Nanobody design against a Lactobacillus Panacea-domain antitoxin

The target was an antitoxin SocA-like Panacea domain-containing protein from Lactobacillus, or possibly one domain of it. Its sequence was: MAESLKTQEPIAVANFVINLANENKLSVTNLQLQKILFFLQGYTLDKYQVGIVNGSFSKWQYGPVQRNVYRTFRDNGASPITNEYSDAYFDELGQFKTQTPEMKSIDNNVRDVLKSLVLKLLRIPVWKLVDLTHKDPSWCNYKDEIMEYQASDYRNEEIESCFVNNEAELK

The starting binder was this 117-residue nanobody: QLQLVESGGGLVQAGGSLRLSCTASGSISNSGWFRQGPGKEREFVASIRSIGGRTYYVDSVKGRFTISRDNAKNTLYLQMNSLKSEDTAVYYCAAIRTVLGQPSRHWGKGTRVTVSS

Computed backbone of the complex, before any changes:
């Protein structure tokens, strides 16, 4: 049976992580969310040759960051994220409407595998996830540029390799 | 607290033009203009999405009013052309802000537009 993966809007993947945390009485902070998304991206690039997050990751002081997701949840500061993001707008009649980004068109088998990985990552201390990214060549080789806010974004091969190099600790 | 301050209202003759501005004290996402005419309920006029710039208009203003925004200045505009007496109303800026994942609607105090025959 063929497994397939379509790339997803970054906020939809973030909401998937947040909802899983809530369903399992686990917490997730913005910092932790960024590392989980990054390792999900690496996993899906390795397994499916398609990154689940439709977007790039930046090299920041505390590791990889998906800028749109970071900005969306920055009001939480260092506190746990309790609510998924819902887009809100005025429709063609002026009514206040909401729409919650969610992952679409993903086979159940793939979704179950992603769920298992996310649940594992949610139980890893955030400082450990940060450490794994900092020790990888994709971050540590660019430390000077990162601290000067001049580093280029992660390339897909860097994201994939970081996951593979740390797979034993992440699974 | 997000604050919305409208300006640009006033008295204008039918057929004339006005440009309303709404300046926000912070970043806003989706936003719009509403109006309340004498003895009427507040009604939708126009809205604009922050991403992509998609706009909506109530039928009675299509082709005459143009909504726009300047994200760098946190300012929403309503260009009102070919004004009619039925456009007389208090015009309210509305904006949506999401805090801790919770969207809420915010209103300005309104700016009065009077269109004379």
């Amino acid at each position: 049976m063929a497994e397939s993966l379509k790339t997803q809007e970054p906020i939809a993947v973030a909401n998937f992580v947040i909802n899983l945390a809530n369903e399992n009485k686990l917490s997730v902070t913005n910092l932790q969310l960024q590392k989980i998304l990054f390792f999900l991206q690496g996993y899906t690039l390795d397994k499916y040759q398609v990154g689940i997050v439709n977007g790039s990751f930046s090299k920041w002081q505390y590791g990889p960051v998906q800028r749109n997701v970071y900005r969306t949840f920055r009001d939480n500061g260092a506190s746990p994220i309790t609510n998924e993001y819902s887009d809100a707008y005025f429709d063609e009649l002026g009514q206040f409407k909401t729409q919650t980004p969610e992952m679409k068109s993903i086979d159940n088998n793939v979704r179950d595998v992603l769920k298992s990985l996310v649940l594992k990552l949610l139980r890893i201390p955030v400082w450990k996830l940060v450490d794994l990214t900092h020790k990888d060549p994709s971050w540590c080789n660019y430390k000077d540029e990162i601290m000067e806010y001049q580093a280029s974004d992660y390339r897909n091969e860097e994201i994939e390799s970081c996951f593979v190099n740390n797979e034993a600790e992440l699974k | 607290q997000l604050q919305l301050v409208e300006s640009g209202g006033g008295l204008v003759q039918a057929g004339g033009s006005l440009r309303l501005s709404c300046t926000a004290s912070g970043s806003i996402s989706n936003s719009g203009w509403f109006r309340q005419g004498p003895g009427k309920e507040r009604e939708f006029v126009a809205s604009i999405r922050s991403i992509g710039g998609r706009t909506y208009y109530v039928d009675s203003v299509k082709g005459r009013f143009t909504i726009s925004r300047d994200n760098a200045k946190n300012t929403l505009y309503l260009q009102m052309n070919s004004l009619k007496s039925e456009d007389t109303a208090v015009y309210y800026c509305a904006a949506i802000r999401t805090v801790l994942g919770q969207p809420s609607r915010h209103w300005g105090k309104g700016t009065r537009v009077t269109v004379s025959s």

The site comprised target residues N83 to T98, a stretch of strands and loops, together with the helix residues D75 and N76. Numbering ran sequentially along each chain, without an antibody scheme. No experiments lay behind the structures or binding outcomes; all were predictions.

In the starting model, binder I96 lay against target A88, Y89, F90 and F96, and binder F34, A94 and R105 also met F90. Binder F44 and Y56 covered target D91 to G94, while binder L100 reached the helix. Each mutant was made from the best design so far and compared with it.

The N30D/T98I mutant showed a predicted gain in affinity. Binder D30 stayed against target Y89 but lacked the asparagine's hydrogen bond to the A88 backbone. Binder T98 had only grazed target D75 and S86, whereas I98 rested on Y85, an aromatic partner suited to a nonpolar side chain. Binder G101 gained a backbone-to-backbone hydrogen bond with target S86, and binder P103 traded target F96 for S86, although binder S47 and L100 each lost a hydrogen bond. The new contacts may have outweighed the losses, and both replacements were kept.

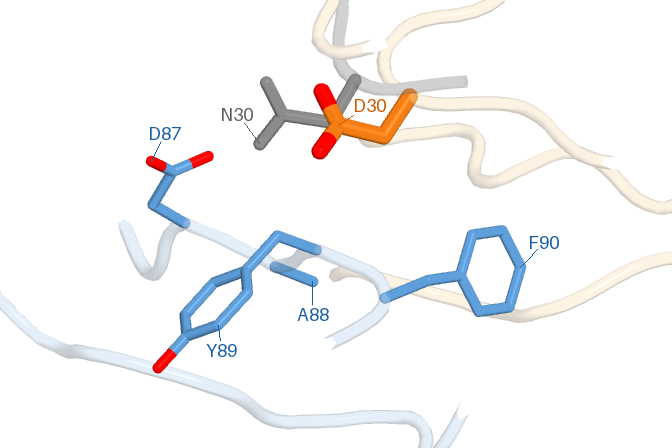
N30D beside target D87 to F90, with the old side chain gray, the new one orange and target residues blue. Only one of the repeated predictions is pictured each time, with dashes for its possible hydrogen bonds; a bond that most other predictions lack is treated as absent in the text.

The model indicated that I28T/L100Y/Q102K strengthened the interface. Binder Y100 lay against target D75 and N76, as leucine had, and its backbone regained a hydrogen bond to target N83. Tyrosine's ring and hydroxyl plausibly suited this polar patch. Binder K102 preserved the glutamine's contact with N83, and binder position 28 had no lasting contact before or after. All three replacements were carried forward, their separate contributions unknown.

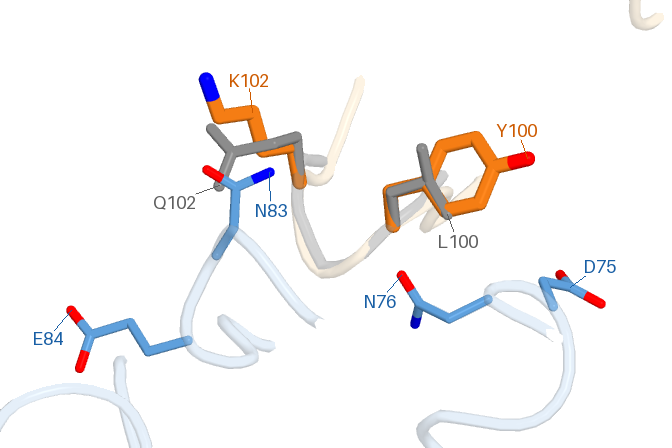
L100Y and Q102K with target D75, N76, N83 and E84.

The computed outcome of G32S/I98V/R105Y was a greatly destabilized complex. The mutant could not be placed reliably on the target, so only the old contacts offered clues. Binder G32 had brushed target F90, binder I98 had met target Y85 and D87, and binder R105 had lain along target F90 and F96. Crowding near F90 or thinner packing at Y85 could have been responsible. None of the replacements was kept.

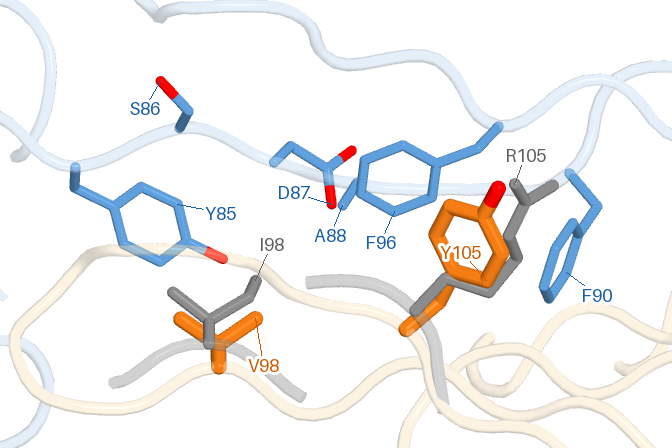
I98V and R105Y with target Y85 to A88, F90 and F96.

The A94V/I96L mutant was expected to bind far more weakly than the best design so far, and was dropped. Binder V94 still touched target F90, and binder L96 retained all the isoleucine's partners. However, binder R105 lost target F90 and binder F34 lost target G94. Extra bulk or altered branching may have displaced these neighbours, a reminder that conservative replacements can upset a close fit.

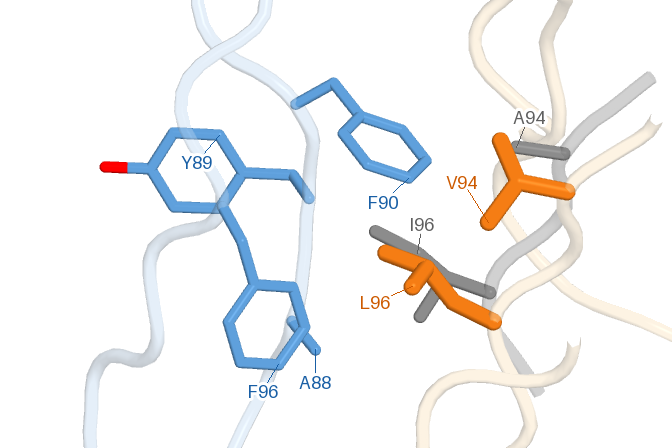
A94V and I96L with target A88, Y89, F90 and F96.

Under R49Y/Y56N, the modelled interface became neither clearly stronger nor weaker. Binder R49 had rested on target Y89, while tyrosine only skimmed Y89 and F90. Binder N56 kept the contact with target E92 despite its smaller size. Neither original side chain seemed essential, but the mutant was not adopted.

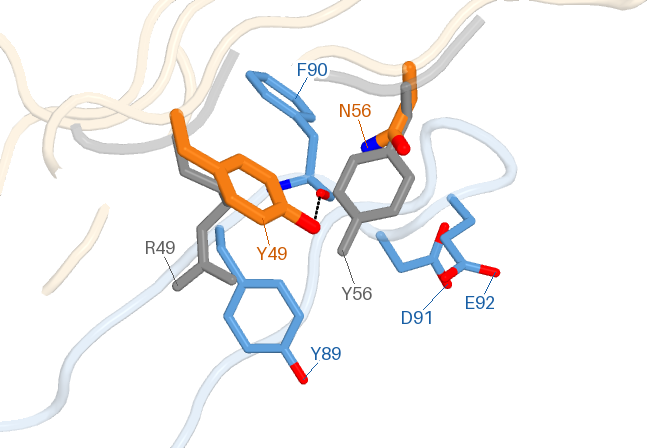
R49Y and Y56N with target Y89 to E92.

I96R/Y100H brought a large predicted loss in affinity and was discarded. No dependable bound structure emerged. Arginine put a long, charged side chain where binder I96 had sat among nonpolar target A88, Y89, F90 and F96, a likely mismatch. Histidine might also have disturbed the contacts of binder Y100 with target D75, N76 and N83.

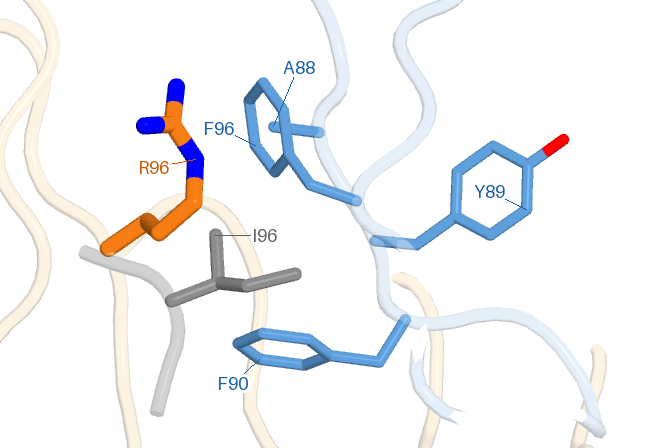
I96R with target A88, Y89, F90 and F96.

According to the model, S31L/P103L weakened the interface severely, leaving the binder's placement uncertain. Binder S31 had been at the edge of target F90, and binder P103 had nestled against target S86 and A88. Proline restricts the backbone, so its removal may have loosened the loop, though either leucine could also have been too bulky. The best design so far stood.

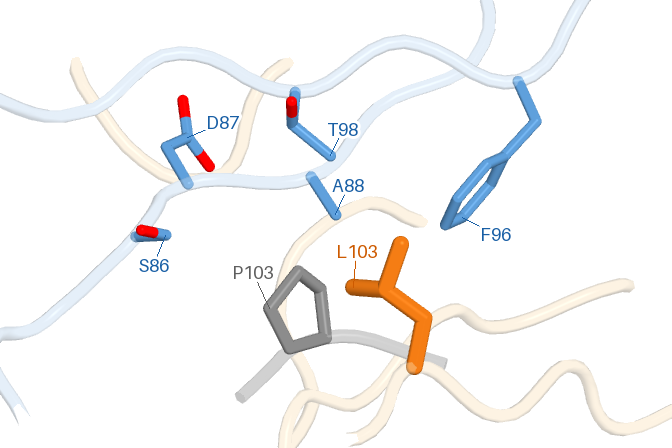
P103L with target S86, D87, A88, F96 and T98.

For I96L/I98T/P103F, the predicted outcome was a much less stable complex, and the mutant was set aside. It gave no trustworthy binding geometry. The three original binder residues had together covered target Y85 to F90 and F96. Changing the branching at binder position 96, restoring a smaller polar residue at 98 and exchanging proline for a large aromatic may together have spoiled that fit.

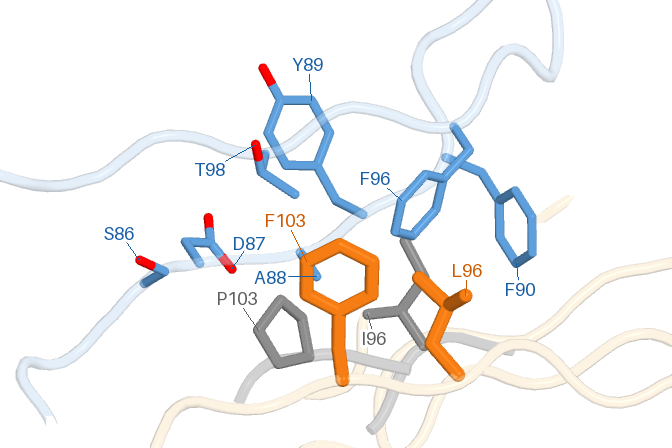
I96L and P103F with target S86 to F90, F96 and T98.

The D30L/Y100N mutant was predicted to bind much more weakly than the best design so far. Binder L30 lost the aspartate's contact with target Y89. Binder N100 gave up target D75 and N76 and merely grazed N83. The nanobody shifted, gaining a salt bridge from its R49 to target D87 and contacts from its S31 and S47 to target F90. These apparently did not offset the losses, which included the backbone bond between binder G101 and target S86. Neither replacement was retained.

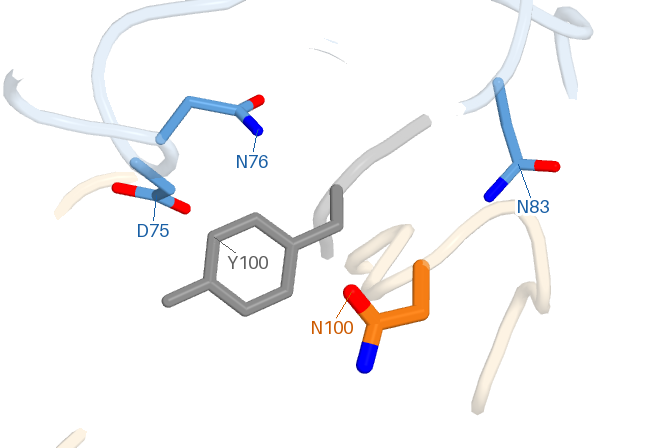
Y100N with target D75, N76 and N83.

Under S29K/R105L, the computed interface became stronger. Binder S29 had made no lasting contact, but the longer, positively charged lysine formed a salt bridge with target D87. Binder L105 met target F90 and F96 as arginine had, now offering those rings an uncharged, nonpolar surface. Binder D30 also gained contact with F90 and a hydrogen bond to its backbone. Either replacement could have helped, and both were carried forward.

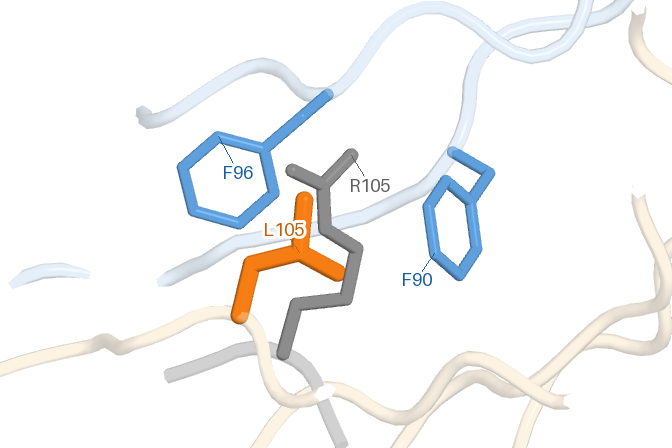
R105L with target F90 and F96.

R49S/V99R gave a gain in predicted affinity, and both replacements were kept. Shortening binder R49 to serine removed its contact with target Y89. Binder V99 had not steadily touched the target, while R99 just reached target D75, and binder Y56 regained target D91. Attraction between arginine and aspartate was possible, but these small changes did not clearly explain the gain.

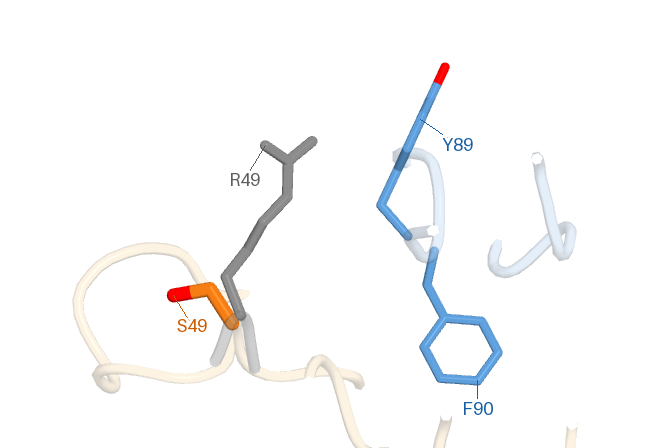
R49S with target Y89 and F90.

The model suggested that D30R/I96A weakened the interface. Binder R30 exchanged the aspartate's contacts with target Y89 and F90 for a salt bridge to D87 and a hydrogen bond to the A88 backbone. Binder A96 reached only target F96, leaving the isoleucine's other partners, and binder Y56 lost target D91. The new polar bonds probably failed to repay the lost packing. The mutant was dropped.

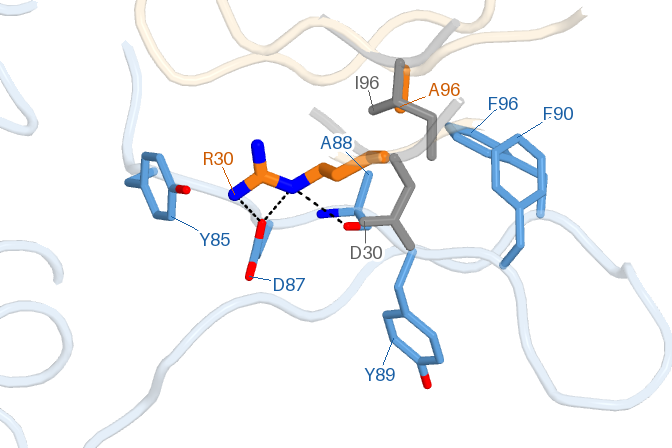
D30R and I96A with target Y85, D87 to F90 and F96.

The modelled outcome of D30V/G32I was a sharply destabilized complex with no reliable arrangement, so neither replacement was kept. Valine's side chain could not reproduce the hydrogen bond from binder D30 to the target F90 backbone. Isoleucine added bulk where binder G32 had sat just beside F90, and may have crowded it.

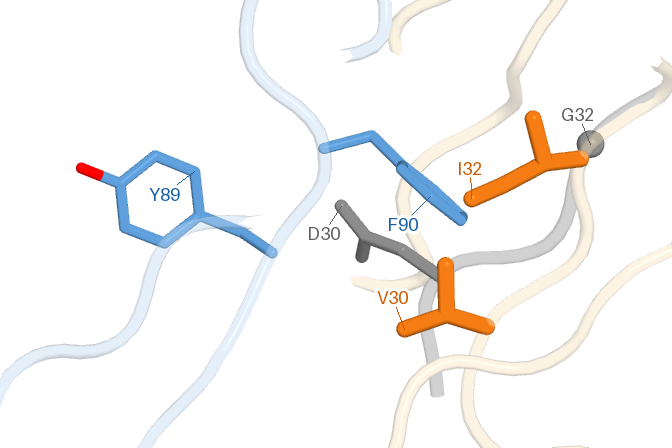
D30V and G32I with target Y89 and F90, the mutant overlaid on the earlier design's pose.

I96L/I98F was expected to show far weaker binding than the best design so far, and was not adopted. Binder L96 touched the same target residues as isoleucine. Binder F98 kept target Y85 but lost D87, and the backbone of binder Y100 lost its hydrogen bond to target N83. These changes seemed modest for so large a drop. Every mutant containing I96L fared badly, suggesting that shape mattered there, although it was never tested alone.

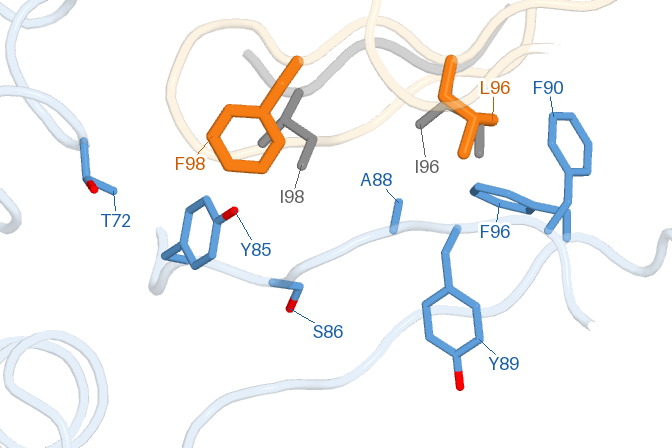
I96L and I98F with target T72, Y85, S86, A88 to F90 and F96.

Under S31M/Y100G, the predicted interface became weaker, and the mutant was discarded. Binder M31 only brushed target F90, as serine had. Binder Y100 had lain against target D75 and N76, with backbone hydrogen bonds to D75 and N83, whereas glycine kept just a faint contact with N83. Removing the ring and making the loop more flexible was the likelier explanation.

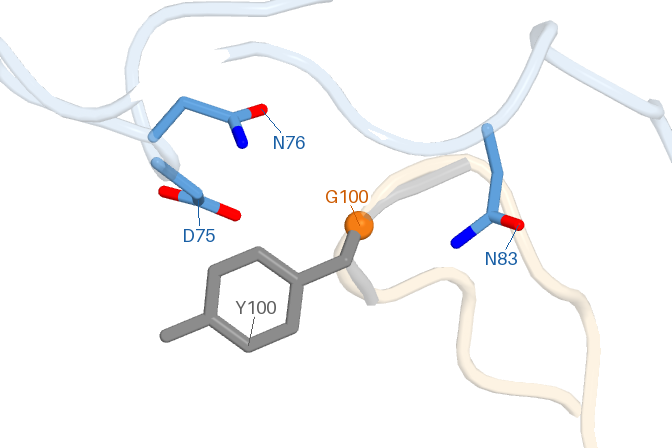
Y100G with target D75, N76 and N83.

The best design overall carried I28T/S29K/N30D/R49S/T98I/V99R/L100Y/Q102K/R105L. It was predicted to bind far better than the starting nanobody, through a confidently modelled interface. Its sequence was: QLQLVESGGGLVQAGGSLRLSCTASGSTKDSGWFRQGPGKEREFVASISSIGGRTYYVDSVKGRFTISRDNAKNTLYLQMNSLKSEDTAVYYCAAIRIRYGKPSLHWGKGTRVTVSS

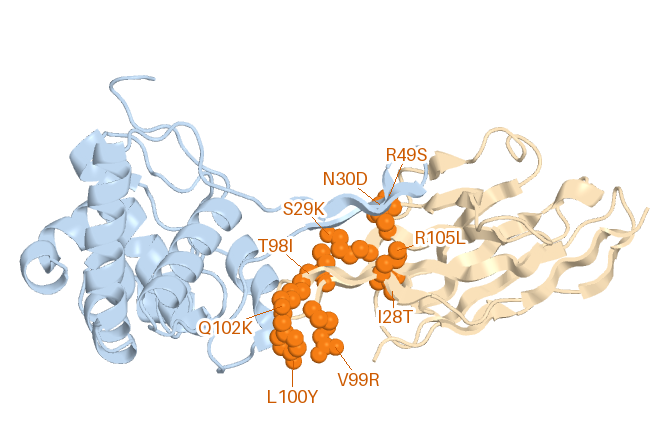
The final complex, with the target pale blue, the binder pale orange and side chains that differ from the start as orange spheres.

The predictions favored closely fitted nonpolar side chains around target F90 and F96, supplied by binder I96 and L105, with binder F34 also on F90. Along the binder's long loop, they favored isoleucine at 98 against target Y85 and D87, tyrosine at 100 against target D75 and N76, and proline at 103 against target S86 and A88. Backbone hydrogen bonds from binder Y100 and G101 tied this loop to target D75, N83 and S86. The preferred polar side chains were binder K29, opposite acidic target D87, and binder D30, bonded to the target F90 backbone. Binder positions 49 and 56 tolerated smaller polar residues.

The predictions disfavored mutants that enlarged binder positions 31, 32 or 94, made position 30 nonpolar, shrank Y100, or replaced I96, I98 or P103. Because replacements always came in groups, these preferences were inferences from combinations, and none was established for a single position.